The target is a putative transcription regulator protein of an MDR efflux pump cluster, from Caballeronia sordidicola.

Target sequence: MTVASPAYIERQGEPANLDDLRQHVAVQYFSNRTGRVKDMNFVVDRISTTVKMQGTLAVNDAETYVMCGVQGAGIIQAPQFMLLPHLRSGTLVEVLPQWKTRPIP

Starting nanobody, numbered sequentially along the chain: QVQLQESGGGLVQAGGSLRLSCAASGSISRFDALGWYRQAPGKQRELVAVIVRRLDYYADSVKGRFTISRDNAKNTVYLQMDSLRPEDTAVYYCNAYDFSEDAAEYWGQGTQVTVSS

Predicted complex (target, then binder):
């Protein structure tokens, strides 16, 4: 799911569609194992679509990635089960709910 | 490449207990999440329990009856199932998730749990 903190949304607005992401900032994640930056992914008309975003902060640890999102450093994308404490507390909220990622059961 | 193998399934009477095990071919400490899912015939696969970092999450239908745990030294994840009900009848799958990999999920083959009334 795609999420941002309320603080981020207050400063930068909520994206209304995928095109709006060009005006938004992501926290970038890169994998030490693959050497690749993780792009934002969405399912559009049953096709997986990748969106490249601007980012000023890059991390290589999943816990740090989520916490940067909570602190309002940018939009993040992770499976719902990784975000559960922050969704329950409201420190992260879903954005672009009509453009889902590939499902994680 | 990590392989997961479930065991401990079987037939049990309602009110009984089972302990499922999921043996990994490599270290489980690298995974960001470790979980159990189940699929009853004709139904979608559903999350039963997951460990995310130090936090355990359970489906409402099993909360208080099931306990997920891990043993990093044995590279094994467990699901202790107590107070079993006929509606717990399903194939149970072990899952491991690595956020850092593009192919982020590893699944076991499943183990059948059948709860008779």
């Amino acid at each position: 799911m795609t999420v941002a903190s309320p603080a981020y949304i207050e400063r930068q607005g909520e994206p209304a569609n995928l095109d709006d992401l060009r005006q938004h900032v992501a926290v970038q994640y890169f994998s030490n194992r693959t050497g690749r930056v993780k792009d934002m992914n969405f399912v559009v008309d049953r096709i997986s679509t990748t969106v490249k975003m601007q980012g000023t902060l890059a991390v290589n640890d999943a816990e740090t990635y989520v916490m940067c999102g909570v602190q309002g450093a940018g939009i993040i994308q992770a499976p719902q089960f990784m975000l559960l404490p922050h969704l329950r507390s409201g420190t992260l909220v879903e954005v672009l709910p009509q453009w889902k990622t590939r499902p994680i059961p | 490449q990590v392989q997961l193998q479930e065991s401990g399934g079987g037939l049990v009477q309602a009110g009984g207990s089972l302990r499922l095990s999921c043996a990994a071919s490599g270290s489980i400490s690298r995974f960001d999440a470790l979980g159990w899912y189940r699929q009853a015939p004709g139904k979608q696969r559903e999350l039963v329990a997951v460990i995310v970092r130090r936090l355990d999450y359970y489906a409402d239908s099993v909360k208080g009856r099931f306990t997920i745990s891990r043993d990093n030294a044995k590279n094994t994840v467990y699901l202790q199932m107590d107070s079993l009900r006929p509606e717990d009848t399903a194939v149970y799958y072990c899952n491991a998730y690595d956020f850092s990999e593009d192919a982020a999920e590893y699944w076991g083959q499943g183990t059948q749990v059948t709860v008779s009334s």

Nothing here was made or measured; all structures and binding effects are computed predictions.

## Trial 1

R53H/Y97W/F99K/D102E was predicted to weaken binding. No reliable binding geometry emerged. In the starting design, CDR3 Phe99 lay among target Tyr29, Ala62, Tyr65, Pro79 and Met82, a largely nonpolar pocket that probably suits lysine poorly. The other swaps also altered contact residues, including Tyr97 against target Phe81, so the cause was unresolved. The starting design stayed as the template.

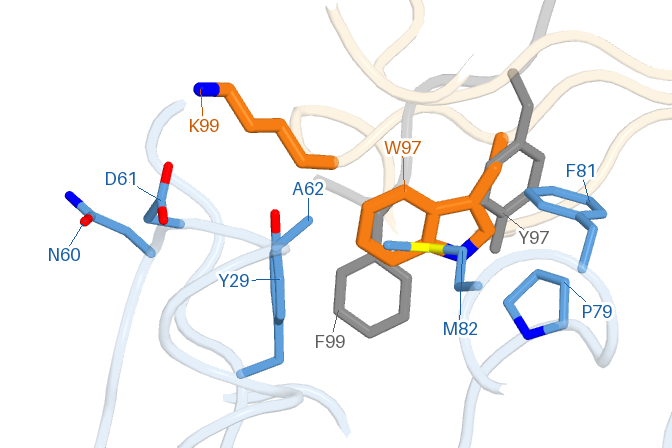
F99K and Y97W near target Tyr29, Pro79, Phe81 and Met82, with old side chains gray, new ones orange and target residues blue. Only one of the repeated predictions is pictured each time, with dashes for its possible hydrogen bonds; some don't hold up in repeat predictions, and the text doesn't count them.

## Trial 2

With A33G/E105S, the modelled interface improved greatly. Both side chains shrank, leaving CDR1 Gly33 only grazing target Phe81 and CDR3 Ser105 grazing target Ile104, which Tyr97 now reached. Target Arg33 lost its bonds to binder Asp98 and Ser100, but also an unfavorable neighbor, binder Arg30. Removing a charge beside nonpolar Ile104 may have helped, though neither swap was isolated. This became the template.

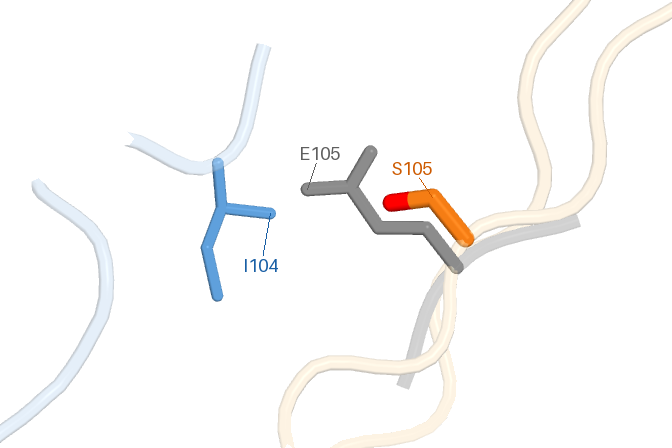
E105S beside target Ile104.

## Trial 3

V50L/R54G/F99W/S100K was expected to reduce affinity sharply. The binder could not be placed with confidence. Tryptophan may have overfilled the Phe99 pocket, and lysine in place of Ser100, beside target Tyr29, brought positive charge toward an already basic loop. In CDR2, Val50 had touched target Phe81, while Arg54 had no lasting partner.

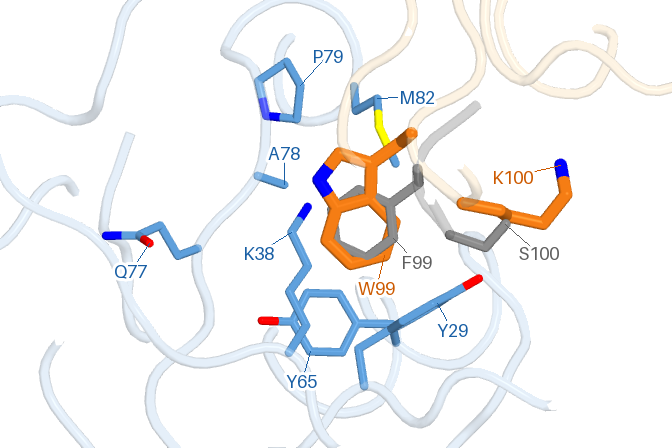
F99W and S100K near target Tyr29, Lys38, Tyr65 and Met82.

## Trial 4

The modelled interface deteriorated severely with V52I/Y97R/A103Y/S105G. Its geometry became uncertain. Tyr97 had covered target Pro79, Phe81, Met82 and Ile104, a hydrophobic surface that arginine would plausibly match less well. The variant also enlarged Val52 against that surface and put a bulky ring where Ala103 had just reached target Lys38.

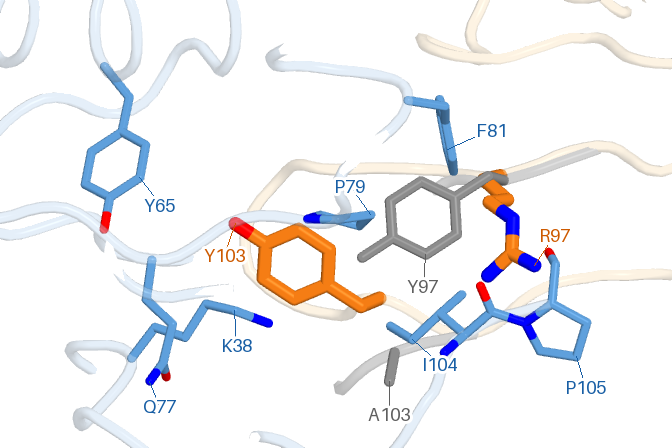
A103Y and Y97R, overlaid on the template's pose, near target Lys38, Pro79, Phe81 and Ile104.

## Trial 5

R53I/Y57H/Y58K/Y97S was predicted to weaken binding substantially. No dependable complex was obtained. The swaps removed Arg53, which had formed salt bridges with target Asp61 and Glu63, and the tyrosine at 57 that rested on helical target Leu84 and Pro85. Serine was also probably too small to cover the surface under Tyr97.

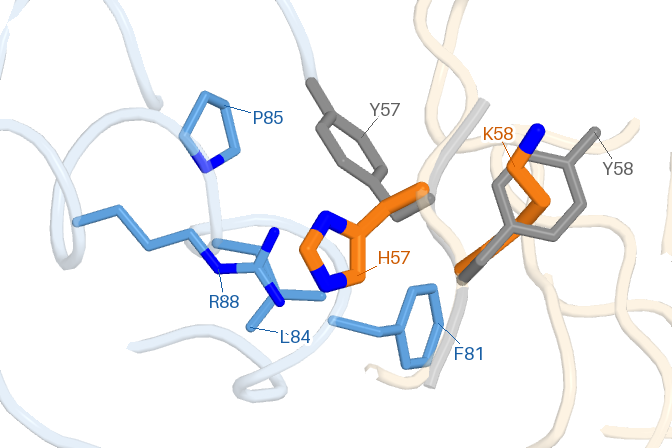
Y57H and Y58K, overlaid on the template's pose, near target Leu84, Pro85 and Arg88.

## Trial 6

D56T/D98L/S100G was expected to enhance affinity. Asp98 had been without a steady partner, whereas leucine lay against target Arg33, whose long aliphatic stem can accept nonpolar contact. Gly100 only brushed target Tyr29, and Thr56, like the aspartate before it, made no lasting contact. Binder Glu101 reached target Arg36 and Lys38, and framework Asp60 paired with target Arg88, although Tyr97 and Phe99 lost some contacts. All three swaps entered the template.

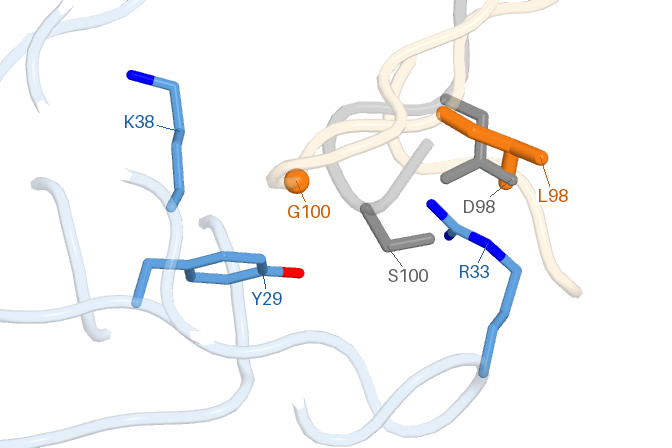
S100G and D98L near target Tyr29, Arg33 and Lys38.

## Trial 7

After D32E/L98I/F99E, the modelled interface deteriorated markedly. The binder's position was left in doubt. Glutamate at 99 would put a charge into the pocket that had held an aromatic ring, a likely penalty. The milder swaps lengthened CDR1 Asp32 beside target Ala62 and reshaped Leu98 beside target Arg33.

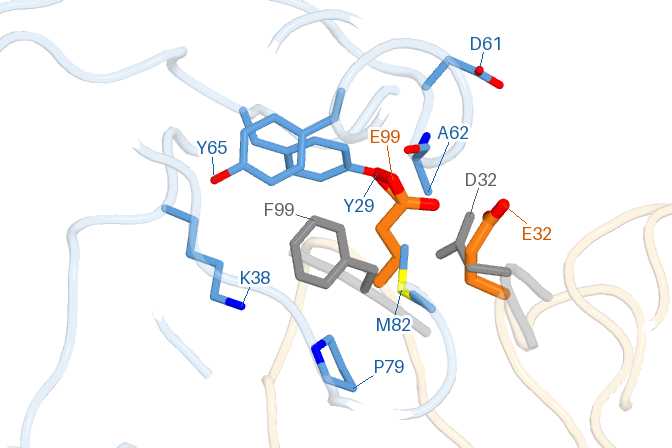
F99E and D32E near target Tyr29, Ala62, Tyr65 and Met82.

## Trial 8

Y57M/A59I/G100I was expected to reduce affinity greatly. No convincing arrangement was found. Methionine removed the flat ring lying on target Leu84 and Pro85. The isoleucines added bulk where Ala59 had skimmed target Arg88 and Gly100 had skimmed target Tyr29 and Lys38, so crowding may have contributed.

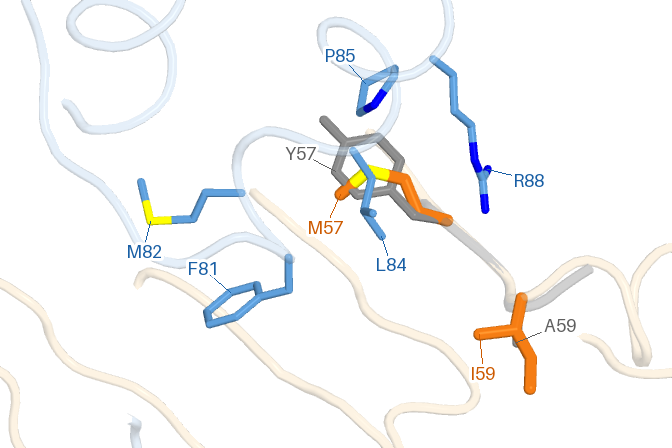
Y57M and A59I, overlaid on the template's pose, near target Leu84, Pro85 and Arg88.

## Trial 9

G33T/Y97L was predicted to weaken binding strongly. The resulting complex was too uncertain to interpret. Both positions had faced target Phe81. Leucine kept position 97 hydrophobic but gave up the broad ring spanning target Pro79 to Ile104, while branched threonine may have been too large at 33. Either could account for the result.

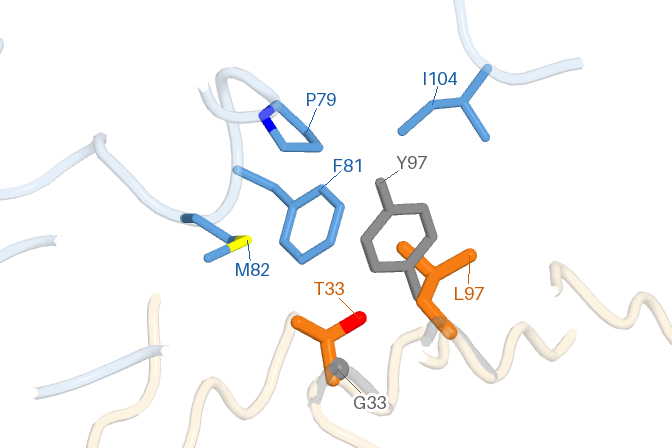
Y97L and G33T, overlaid on the template's pose, near target Pro79, Phe81 and Ile104.

## Trial 10

R54Y/G100I/D102G made the modelled interface deteriorate badly. Again, the binder had no well-defined placement. Glycine at 102 removed the carboxylate paired with target Arg33, and isoleucine at 100 may have restricted the CDR3 backbone. Arg54 had made only marginal contact with target Glu63.

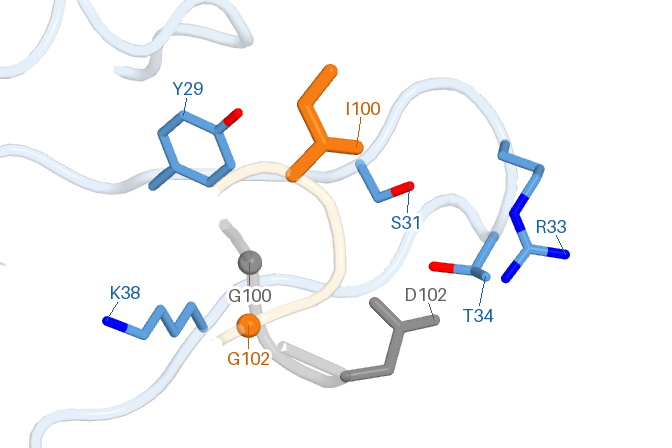
G100I and D102G near target Tyr29, Arg33, Thr34 and Lys38.

## Trial 11

For Y58G/L98Q/F99E, binding was predicted to weaken drastically. No trustworthy structure resulted. As in trial 7, a charge replaced the pocket-filling Phe99, this time alongside a polar replacement for Leu98. Tyr58 had bonded to target Arg88 through its backbone, which glycine would make more flexible.

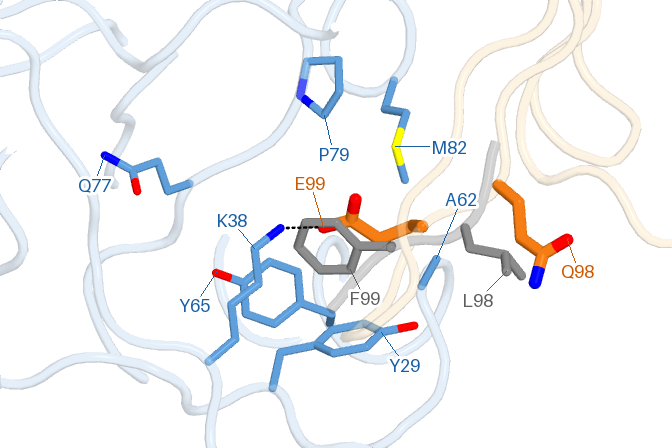
F99E and L98Q near target Tyr29, Lys38, Tyr65 and Met82.

## Trial 12

T56D/L98D was expected to reduce affinity. It reversed two swaps from trial 6 while keeping Gly100. Asp98 did not hold target Arg33, and the contacts gained by binder Asp60 and Glu101 disappeared, outweighing, it seems, restored salt bridges from Arg53 to target Asp61 and Glu63. Position 56 had no steady contact in either form, which pointed to Leu98 as the more useful residue.

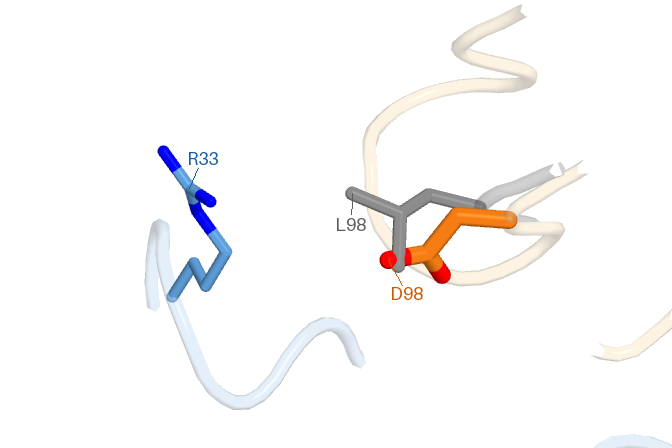
L98D beside target Arg33.

## Trial 13

Y58D/A59V/E101D was predicted to strengthen binding. The shorter Asp101 kept the salt bridge to target Arg36 and added a hydrogen bond to target Thr34, suggesting a closer fit to that loop. Asp58 preserved the backbone bond to target Arg88, which Val59, like alanine, only grazed. Binder Ser105 also reached target Pro105. The three swaps were carried forward together.

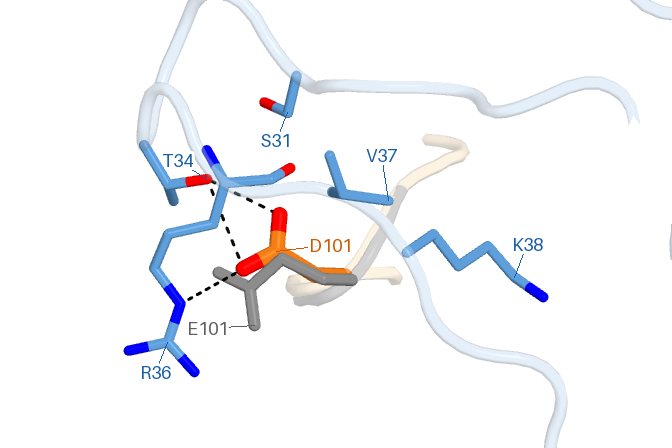
E101D near target Thr34, Arg36 and Lys38.

## Trial 14

The modelled interface improved with G33A/V52L/R54S/L55G. Restored Ala33 sat against target Phe81, while Val50 and position 52 withdrew from it, leaving Leu52 on target Met82. Phe99 regained target Ala62. Ser54 and Gly55 gave up a salt bridge and a packing contact with target Glu63, so the contacts explained the gain only partly. This variant became the template.

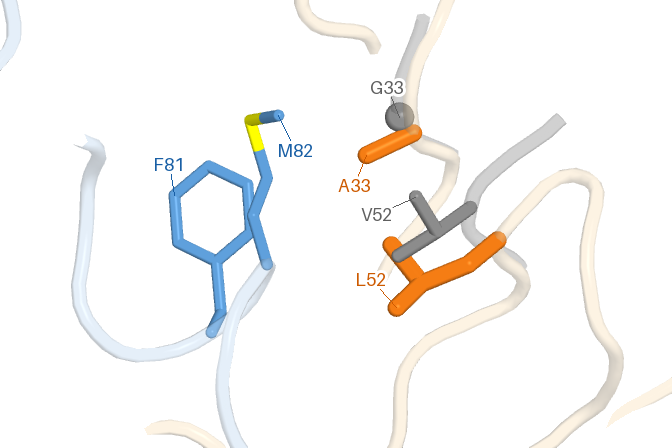
V52L and G33A beside target Phe81 and Met82.

## Trial 15

L52S/V59N/G100D was expected to reduce affinity steeply. Serine abandoned target Met82, Asn59 had no steady partner, and framework Leu47 lost target Phe81. Asp100 gained a hydrogen bond to target Ser31, but neighboring Asp101 lost its bond to target Thr34 and its packing against target Arg36. The new polar contact apparently could not make up for these losses.

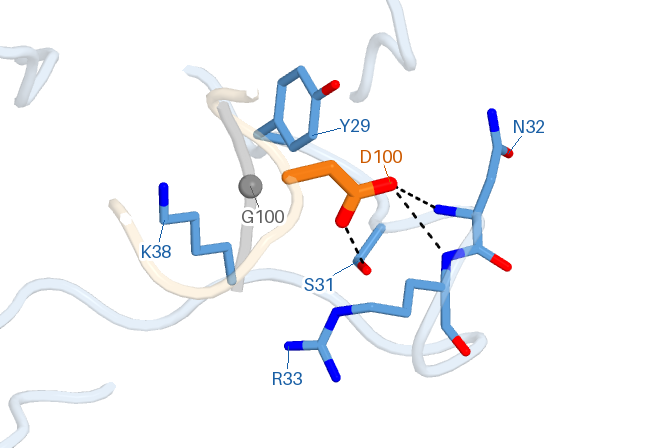
G100D near target Tyr29, Ser31, Arg33 and Lys38.

## Trial 16

With R53G/L98V/F99L/S105A, the modelled interface deteriorated. Leu99 still met target Tyr29, Lys38, Ala62 and Tyr65 but no longer reached Ala78, Pro79 or Met82, suggesting an underfilled pocket. Ala105 could not keep serine's hydrogen bond to the target Pro105 backbone. Val98 stayed against target Arg33, and Gly53 largely released target Glu63, which bonded to binder Ser54 instead.

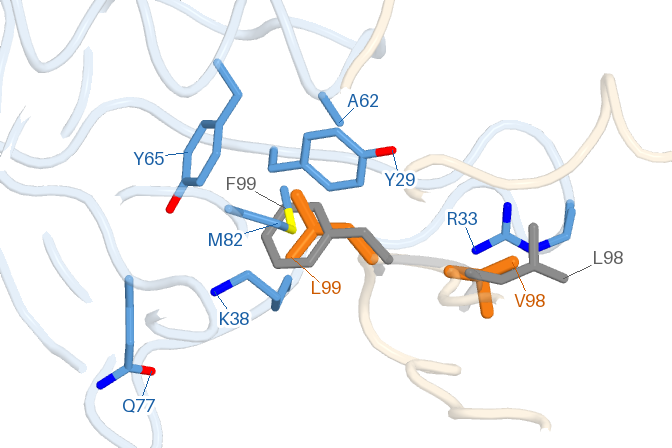
F99L and L98V near target Tyr29, Arg33, Tyr65 and Met82.

## Trial 17

Y97R/F99Y/D101E was predicted to weaken binding considerably. The binder shifted on the target. Tyr99 left target Tyr29 and Tyr65 for a site by Glu63 and Phe81, perhaps because the pocket could not accommodate its hydroxyl. Arg97 kept target Phe81 and bonded to the Pro105 backbone but lost the rest of tyrosine's hydrophobic footprint. Glu101 paired with target Arg33 instead of Arg36. The template was retained.

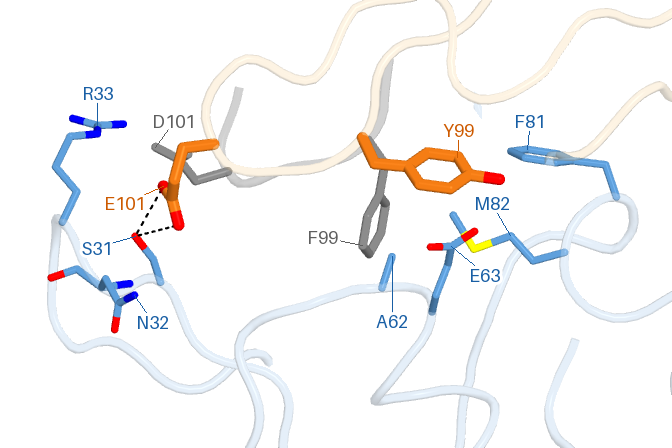
F99Y and D101E, with the old binder overlaid on the new pose, near target Ser31, Arg33, Glu63 and Phe81.

## What the predictions favor

The best design came from trial 14, with a confidently modelled interface and much stronger predicted binding than the start.

Final sequence: QVQLQESGGGLVQAGGSLRLSCAASGSISRFDALGWYRQAPGKQRELVAVILRSGTYDVDSVKGRFTISRDNAKNTVYLQMDSLRPEDTAVYYCNAYLFGDDAASYWGQGTQVTVSS

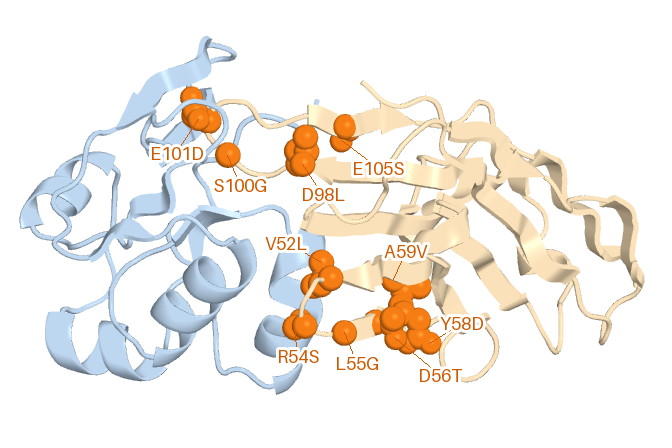
The final complex, with the target pale blue, the binder pale orange and side chains that differ from the start as orange spheres.

The predictions favor an aromatic core in CDR3: Phe99 in the target pocket lined by Tyr29, Ala62, Tyr65, Ala78, Pro79 and Met82, and Tyr97 across target Pro79, Phe81, Met82 and Ile104. Every variant replacing either fared worse, although all carried other swaps too. Binder Ala33, Leu47, Leu52 and Tyr57 extend the nonpolar cover over target Phe81, Met82 and Pro85.

Around this core, they favor short acidic side chains facing target arginines: Asp101 with Arg36, Asp102 with Arg33 and Asp60 with Arg88. At binder position 98, leucine against target Arg33 appears preferable to another acid. Serine at 105 supplies a small, neutral partner for the target Pro105 backbone, and binder Arg53 rests against target Glu63.

The predictions argue against charge or smaller side chains at binder positions 97 and 99, a polar replacement for Leu52, and bulk at 33 or 100, where the best design has alanine and glycine.